The surface we cared about was a patch of helices and neighboring loops, where charged side chains sat among greasy ones. It belonged to a mussel protein, the Rho termination factor N-terminal domain-containing protein of Mytilus galloprovincialis.

The target read: MAFDAGKFLKTPDLESFDNLKKEELVLLAKHLKLDFKVSMRKQIIKNLVIDKLVDAEILGEEALELKVENVDAFKLKQLELEHELKIKRTGNEGKVGDGENKRKRR

Our starting binder was an antibody Fv: VH: QVQLVQSGAEVKKPGASVKVSCETSGYIFTKSAISWVRQAPGHGLEWMGWIIPKLGITNYAQKLQGRVTMTTDTSTSTAYMELRSLRSDDTAVYYCARESKRTGSMEYWGQGTLVTVSS VL: DIQMTQSPSSVSASVGDRVTITCRASQGVSNNLAWFQHKPGKAPKLLIYAASKLQSGVPSRFSGSGSGTDFTLTISSLQPEDFATYYCQQLYSEPETFGQGTRLEIK

The predicted pose of the binder on its target:
């Protein structure tokens, strides 16, 4: 089933947009005639598309919350979440939860 | 009270062009696509294509590709359909319609514009 | 292109009758189907969208059913103002084709 960029833009849906694969975002970006390189990371292309679609009133301003301005920082945050889910954090060995009381309570 | 008001009837000779206007009101023009549909005498409805205002992105019926141009003017909330190299079988009533942004269905229609192509 | 075939081509019925019109797509279109009423000298009027959903302002005697390739428009109790030609349209892929129409005559 091929992605139809024109049909998406005609009847847009924020959830569907958030779930697009990189190749689908590239098709959208080409269709929108954006200045980009296919070699860019998915999130960089997504940010460009979000800006265009909000400016063109295709998506509402809530779509701006899907932007990530620093792709490397986004990736680091994702890795940090995966780490917390899999293992005890370093503090578990000392049982000193102190230095992280600014931290979110669990 | 969404309204789509189209330009008046036209009589054209084969080989000429026609440009039909569709002036909209009662909604935010840039929020919805505009579709164009025609009906030749004694025939059913024929989809011609659509345009997304502001972006100017279009999709045309393949049989009309190369002869049709759809445009918009957001400052006047008006859509246009131009059909070139007219033939007698282009004689039809031409409709514009506003699509639902959510479903793509043609919810509101203009009154139609008769274009007659004859020698 | 996806062909949309309506049947019957025409039907005559009396006020109060139940009328059923069918539409068949040459390929699956999921629920991407609309029904229109078209009277001479007037613009088409959307009756049903998404195969089965009633458009705002359309009388509840109109209903739609089906998905995939086989669709039905039903008028549960025909009224004099329902004399018209009815069209289905698929919205799944371009060109967004219409059926050839069904002419409903009121006796």

Every structure and outcome here was computed, with each mutation's effect inferred from a predicted interface and never measured. I number each chain sequentially, and residues without a heavy or light label are the target's. Each mutant was compared with the baseline, the best design up to then.

Consider heavy I52Q with heavy S100T, in CDR-H2 and CDR-H3. The starting design had no reliable pose, so neither old residue had known contacts. Predicted binding worsened. The mutant could not be placed either, leaving no contacts to explain why.

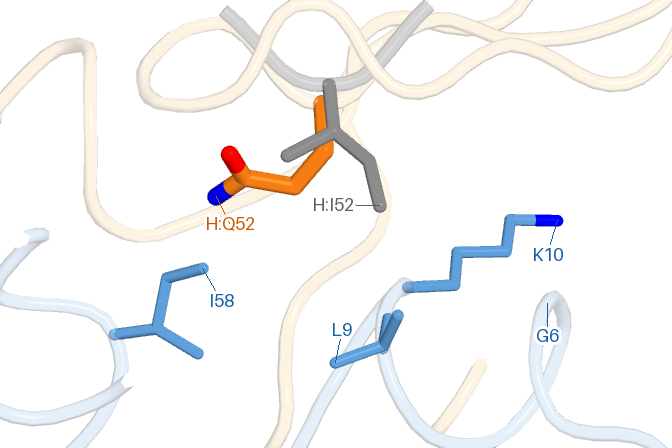
Heavy I52Q near G6, L9, K10 and I58, with the old side chain gray, the new one orange and target residues blue. The close-ups each come from a single predicted structure, whose polar contacts are dashed; the text counts only contacts that most of the models share.

Heavy I52D came with light E94Y, in CDR-L3, again with no old contacts to go on. They made the antibody a worse binder in the model, and the pose stayed uncertain. Both mutants so far had made heavy 52 polar, though never alone.

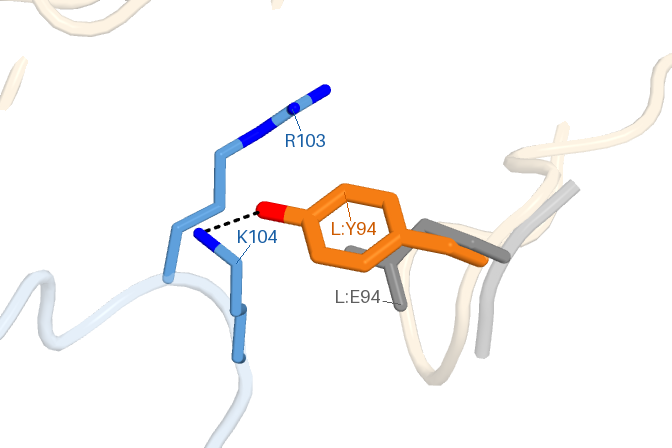
Light E94Y near R103 and K104, with the old binder laid onto the new pose.

Heavy K54I removed a charge from CDR-H2, and light L91I reshaped a side chain in CDR-L3; neither old residue had an established partner. With these applied, predicted binding went down. Again, no trustworthy pose offered a reason.

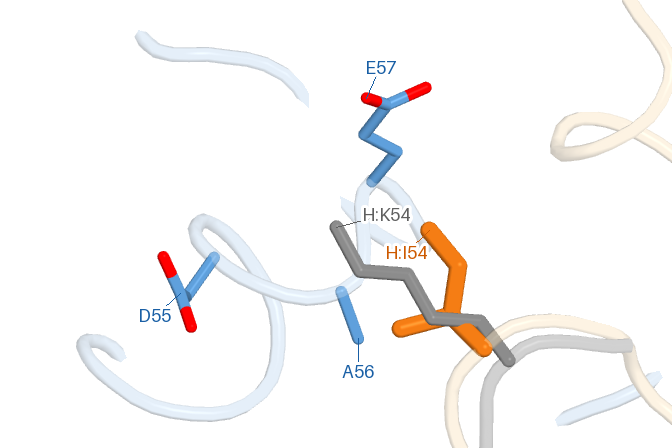
Heavy K54I near D55, A56 and E57.

Now take heavy T30S, in CDR-H1, with heavy K101R, in CDR-H3, two conservative swaps at residues with unknown contacts. Predicted binding improved, and this became the baseline. A credible pose emerged: heavy S30 hydrogen-bonded to E57, while heavy R101 lay against P12 and hydrogen-bonded to the backbone of I58. Arginine's long, flat tip suits that double job, but either mutation could have been responsible.

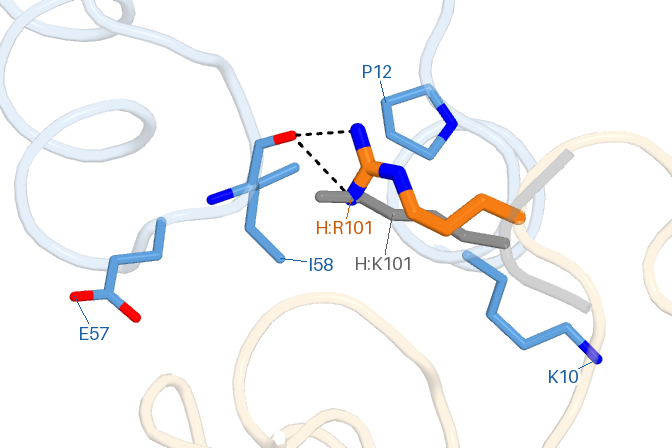
Heavy K101R near K10, P12, E57 and I58.

Heavy I28L altered a residue that only grazed E57. The modelled antibody bound about the same, so the baseline stood. Leucine made no lasting contact, suggesting that the original touch mattered little.

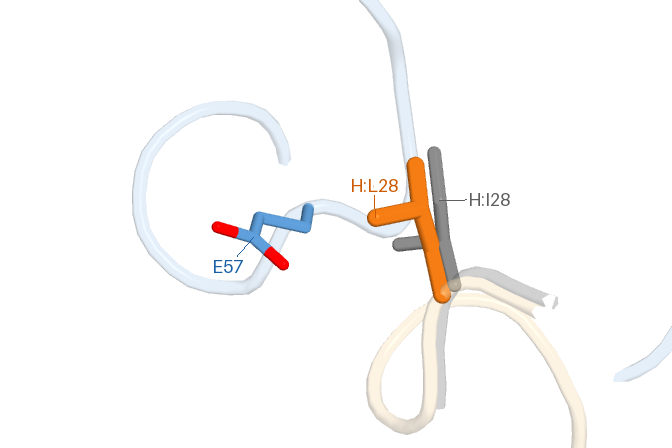
Heavy I28L near E57.

Heavy L55M was paired with light S93D. The leucine had nestled among L9, L32, K52, A56 and I58, while the serine brushed K7. Predicted binding fell sharply, and the pose became unreliable. Flexible methionine may have fitted that largely hydrophobic hollow less well than branched leucine, though the new aspartate could share the blame.

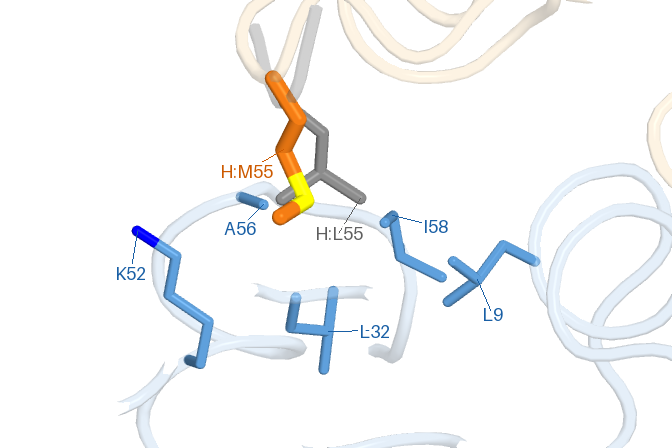
Heavy L55M among L9, L32, K52, A56 and I58.

Consider heavy I57S and heavy R101V. The isoleucine had rested on H31, and the arginine had engaged P12 and the I58 backbone. Predicted binding worsened greatly, with no dependable pose left. Serine offers little packing surface, and valine's side chain cannot hydrogen-bond, so either loss was a plausible cause.

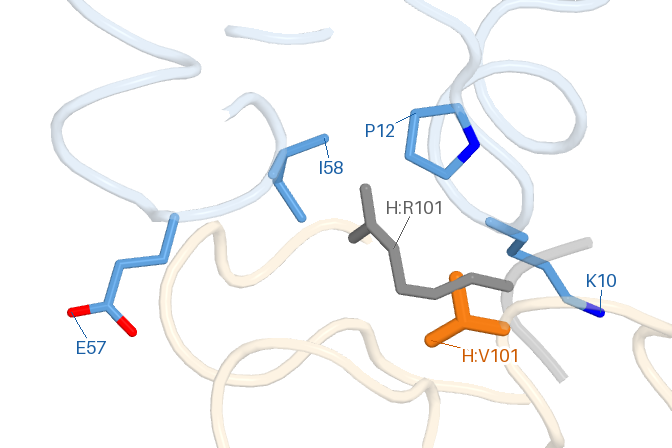
Heavy R101V near K10, P12, E57 and I58.

Heavy S30A removed the hydroxyl that bonded to E57, and heavy W50H shrank a ring that lay across G6 and K10. The model made this a far worse binder and could no longer place it. I suspected the tryptophan, since a broad ring can cover the flat spot a glycine leaves on a helix, but the pair was never separated.

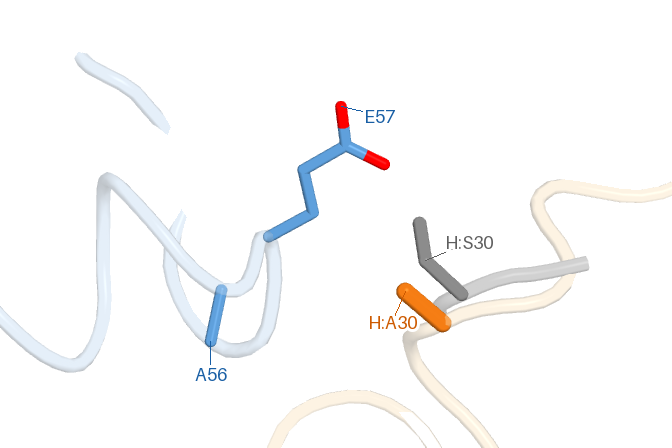
Heavy S30A near A56 and E57, with the mutant laid onto the earlier design's pose.

Heavy S100Q came with light Y92M. The serine had skimmed K10 and T11, and the tyrosine's backbone had hydrogen-bonded to K7. Predicted binding stayed roughly flat, and we kept the baseline. Glutamine grazed T11, and methionine packed on M1 instead. Heavy K54 gained a salt bridge to E57, while heavy L55 slipped off L9 and K52, so gains and losses perhaps cancelled.

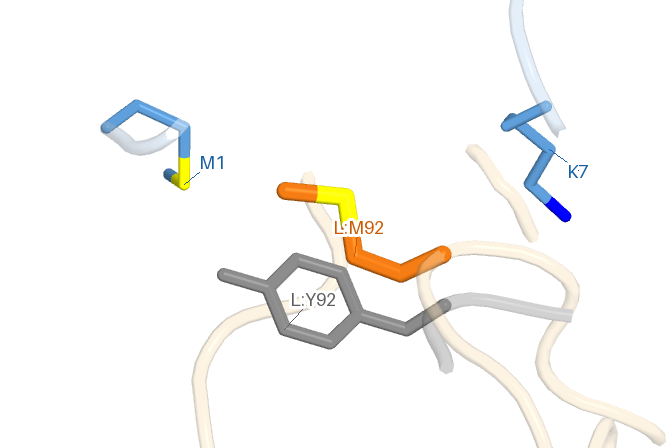
Light Y92M near M1 and K7.

Then take heavy E99T with light L91V. The glutamate had packed on K10 and formed a salt bridge with it; the leucine's backbone had bonded to K7. Predicted binding hardly moved, and neither mutation was kept. Threonine still packed on K10, valine only brushed K7, and heavy A33 and heavy I52 lost touch with K10. Heavy K54 again paired with E57, possibly compensating. The charge at heavy 99 seemed dispensable.

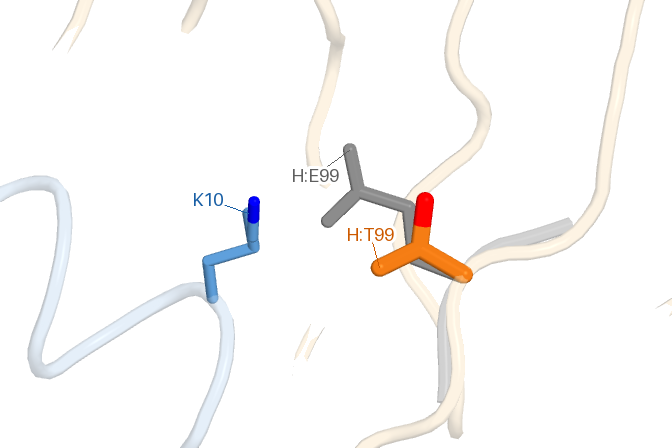
Heavy E99T beside K10.

Heavy K54Y replaced a lysine that had hydrogen-bonded to the backbone of D55 and leaned on A56. This made the antibody bind worse in the model, and its pose turned uncertain. Here we had a single mutation to blame. Together with the earlier isoleucine mutant, it suggested that this acidic stretch preferred a flexible, positive side chain.

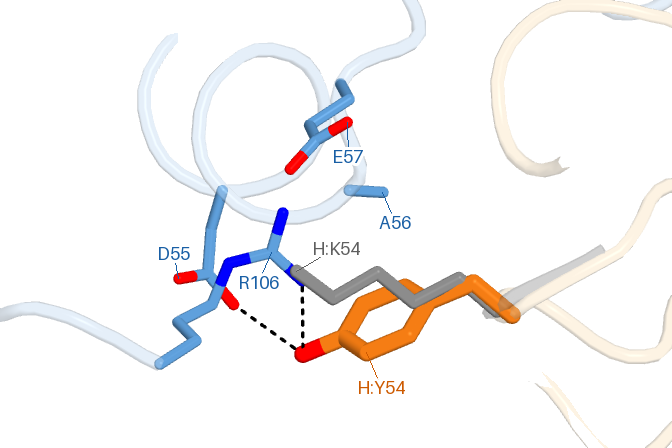
Heavy K54Y near D55, A56, E57 and R106.

Heavy I28A trimmed the residue grazing E57, while heavy E99Q neutralized the salt-bridge partner of K10. Predicted binding went up, giving us a new baseline. Alanine made no steady contact, and glutamine packed on K10 and hydrogen-bonded to it. Heavy K54 gained its bridge to E57 as heavy S30 lost its hydrogen bond there. That bridge had also appeared in mutants that gained nothing, so the contacts did not fully explain the improvement.

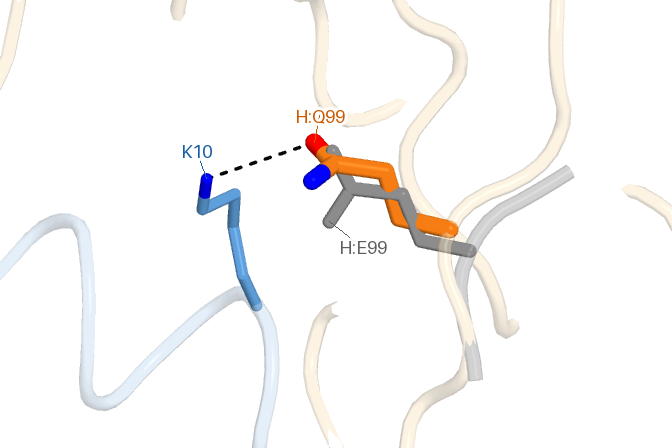
Heavy E99Q beside K10.

Consider heavy S105A, at a CDR-H3 residue with no stable target contact. Predicted binding was essentially unchanged, and the serine stayed. Alanine touched nothing consistently either, so the hydroxyl probably contributed little.

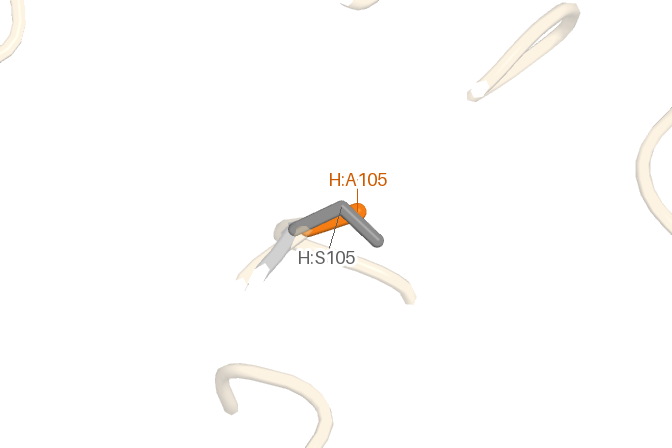
Heavy S105A, with no target residue close enough to draw.

Heavy K31R came with light N32E, in CDR-L1. The lysine had lightly touched E57, and the asparagine had lightly touched K7. The pair made a better predicted binder and became the baseline. Arginine merely skimmed E57 and G60, but glutamate formed a salt bridge with K7. That charge pairing was the likelier reason, though it was not tested alone.

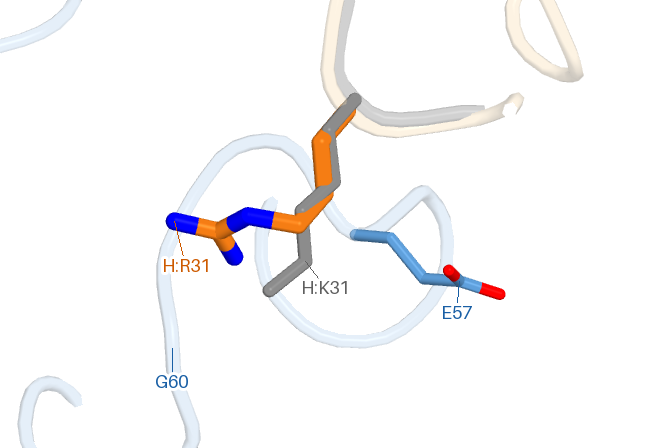
Heavy K31R near E57 and G60.

Light E94D shortened a glutamate that had sat close to D4, another negative charge. Predicted binding rose, and we carried the mutation forward. Aspartate formed a salt bridge with K10, heavy Q99 gave up its hydrogen bond to that lysine, and heavy I52 gained packing on I58. Removing one methylene had apparently traded repulsion for attraction.

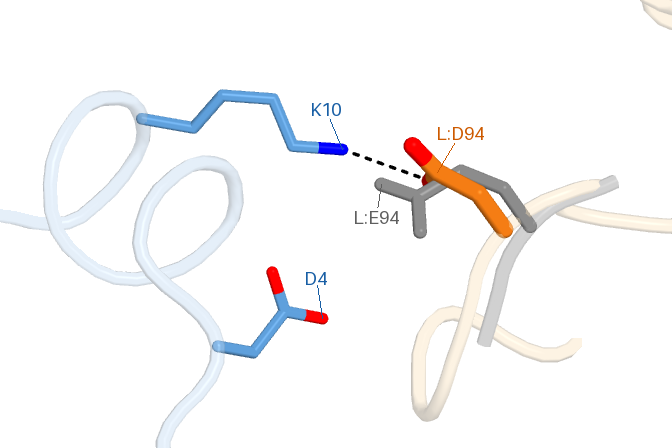
Light E94D near D4 and K10.

Now take heavy A28T with heavy R102K. The alanine had no steady partner, and the arginine just reached T11. Predicted binding stayed about level, so the baseline held. Threonine grazed E57, and lysine grazed T11. Heavy S30 recovered its bond to E57 while heavy I52 left I58, perhaps an even exchange.

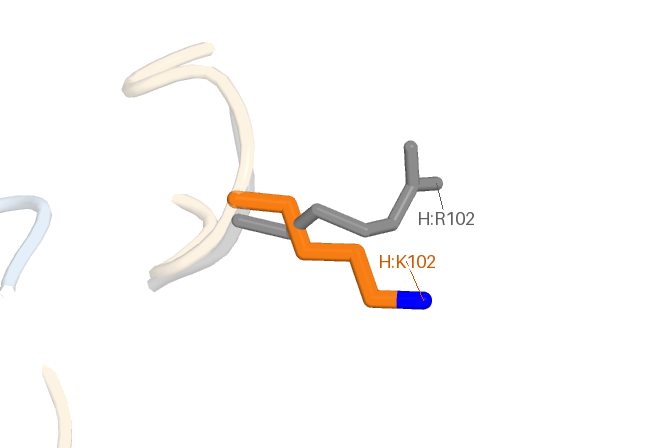
Heavy R102K, with no target residue close enough to draw.

The best design was therefore the light E94D mutant, which also carried heavy I28A, T30S, K31R, E99Q and K101R, plus light N32E. It was predicted to bind far better than the start, with a confidently modelled interface.

Its sequence was: VH: QVQLVQSGAEVKKPGASVKVSCETSGYAFSRSAISWVRQAPGHGLEWMGWIIPKLGITNYAQKLQGRVTMTTDTSTSTAYMELRSLRSDDTAVYYCARQSRRTGSMEYWGQGTLVTVSS VL: DIQMTQSPSSVSASVGDRVTITCRASQGVSNELAWFQHKPGKAPKLLIYAASKLQSGVPSRFSGSGSGTDFTLTISSLQPEDFATYYCQQLYSDPETFGQGTRLEIK

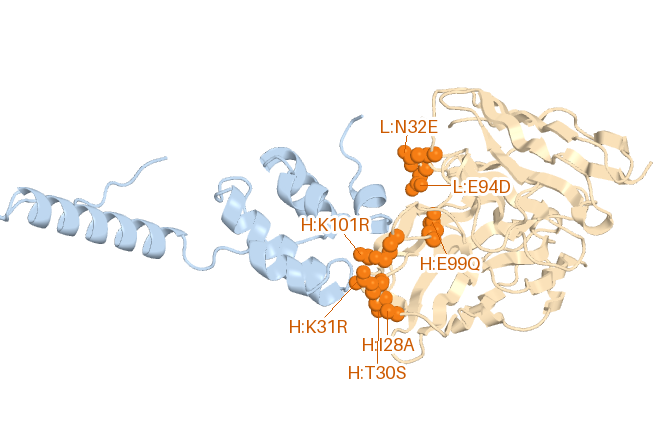
The final complex, with the target pale blue, the binder pale orange and side chains differing from the start as orange spheres.

So what did this target want? The predictions favored acidic partners for its helical lysines: light E32 for K7, and light D94 and light E96 for K10. They favored hydrophobic packing alongside, with heavy W50 over G6 and K10, heavy A33 on K10, heavy I52 against L9, K10 and I58, heavy L55 in the hollow between L9, L32 and I58, and heavy I57 on H31 and L32. They also favored long, positive side chains, with heavy K54 meeting E57 and the D55 backbone, and heavy R101 meeting P12 and the I58 backbone. Heavy S30 rested against E57, and light Y92 held K7 through its backbone.

The clearest things to avoid were an aromatic replacement for heavy K54 and an acid reaching toward D4. Making heavy 52 polar, or replacing heavy W50, L55, I57 or R101, also looked risky, although that evidence came from paired mutations. Heavy 28 and heavy 105, which contributed little or no contact, left more room to vary.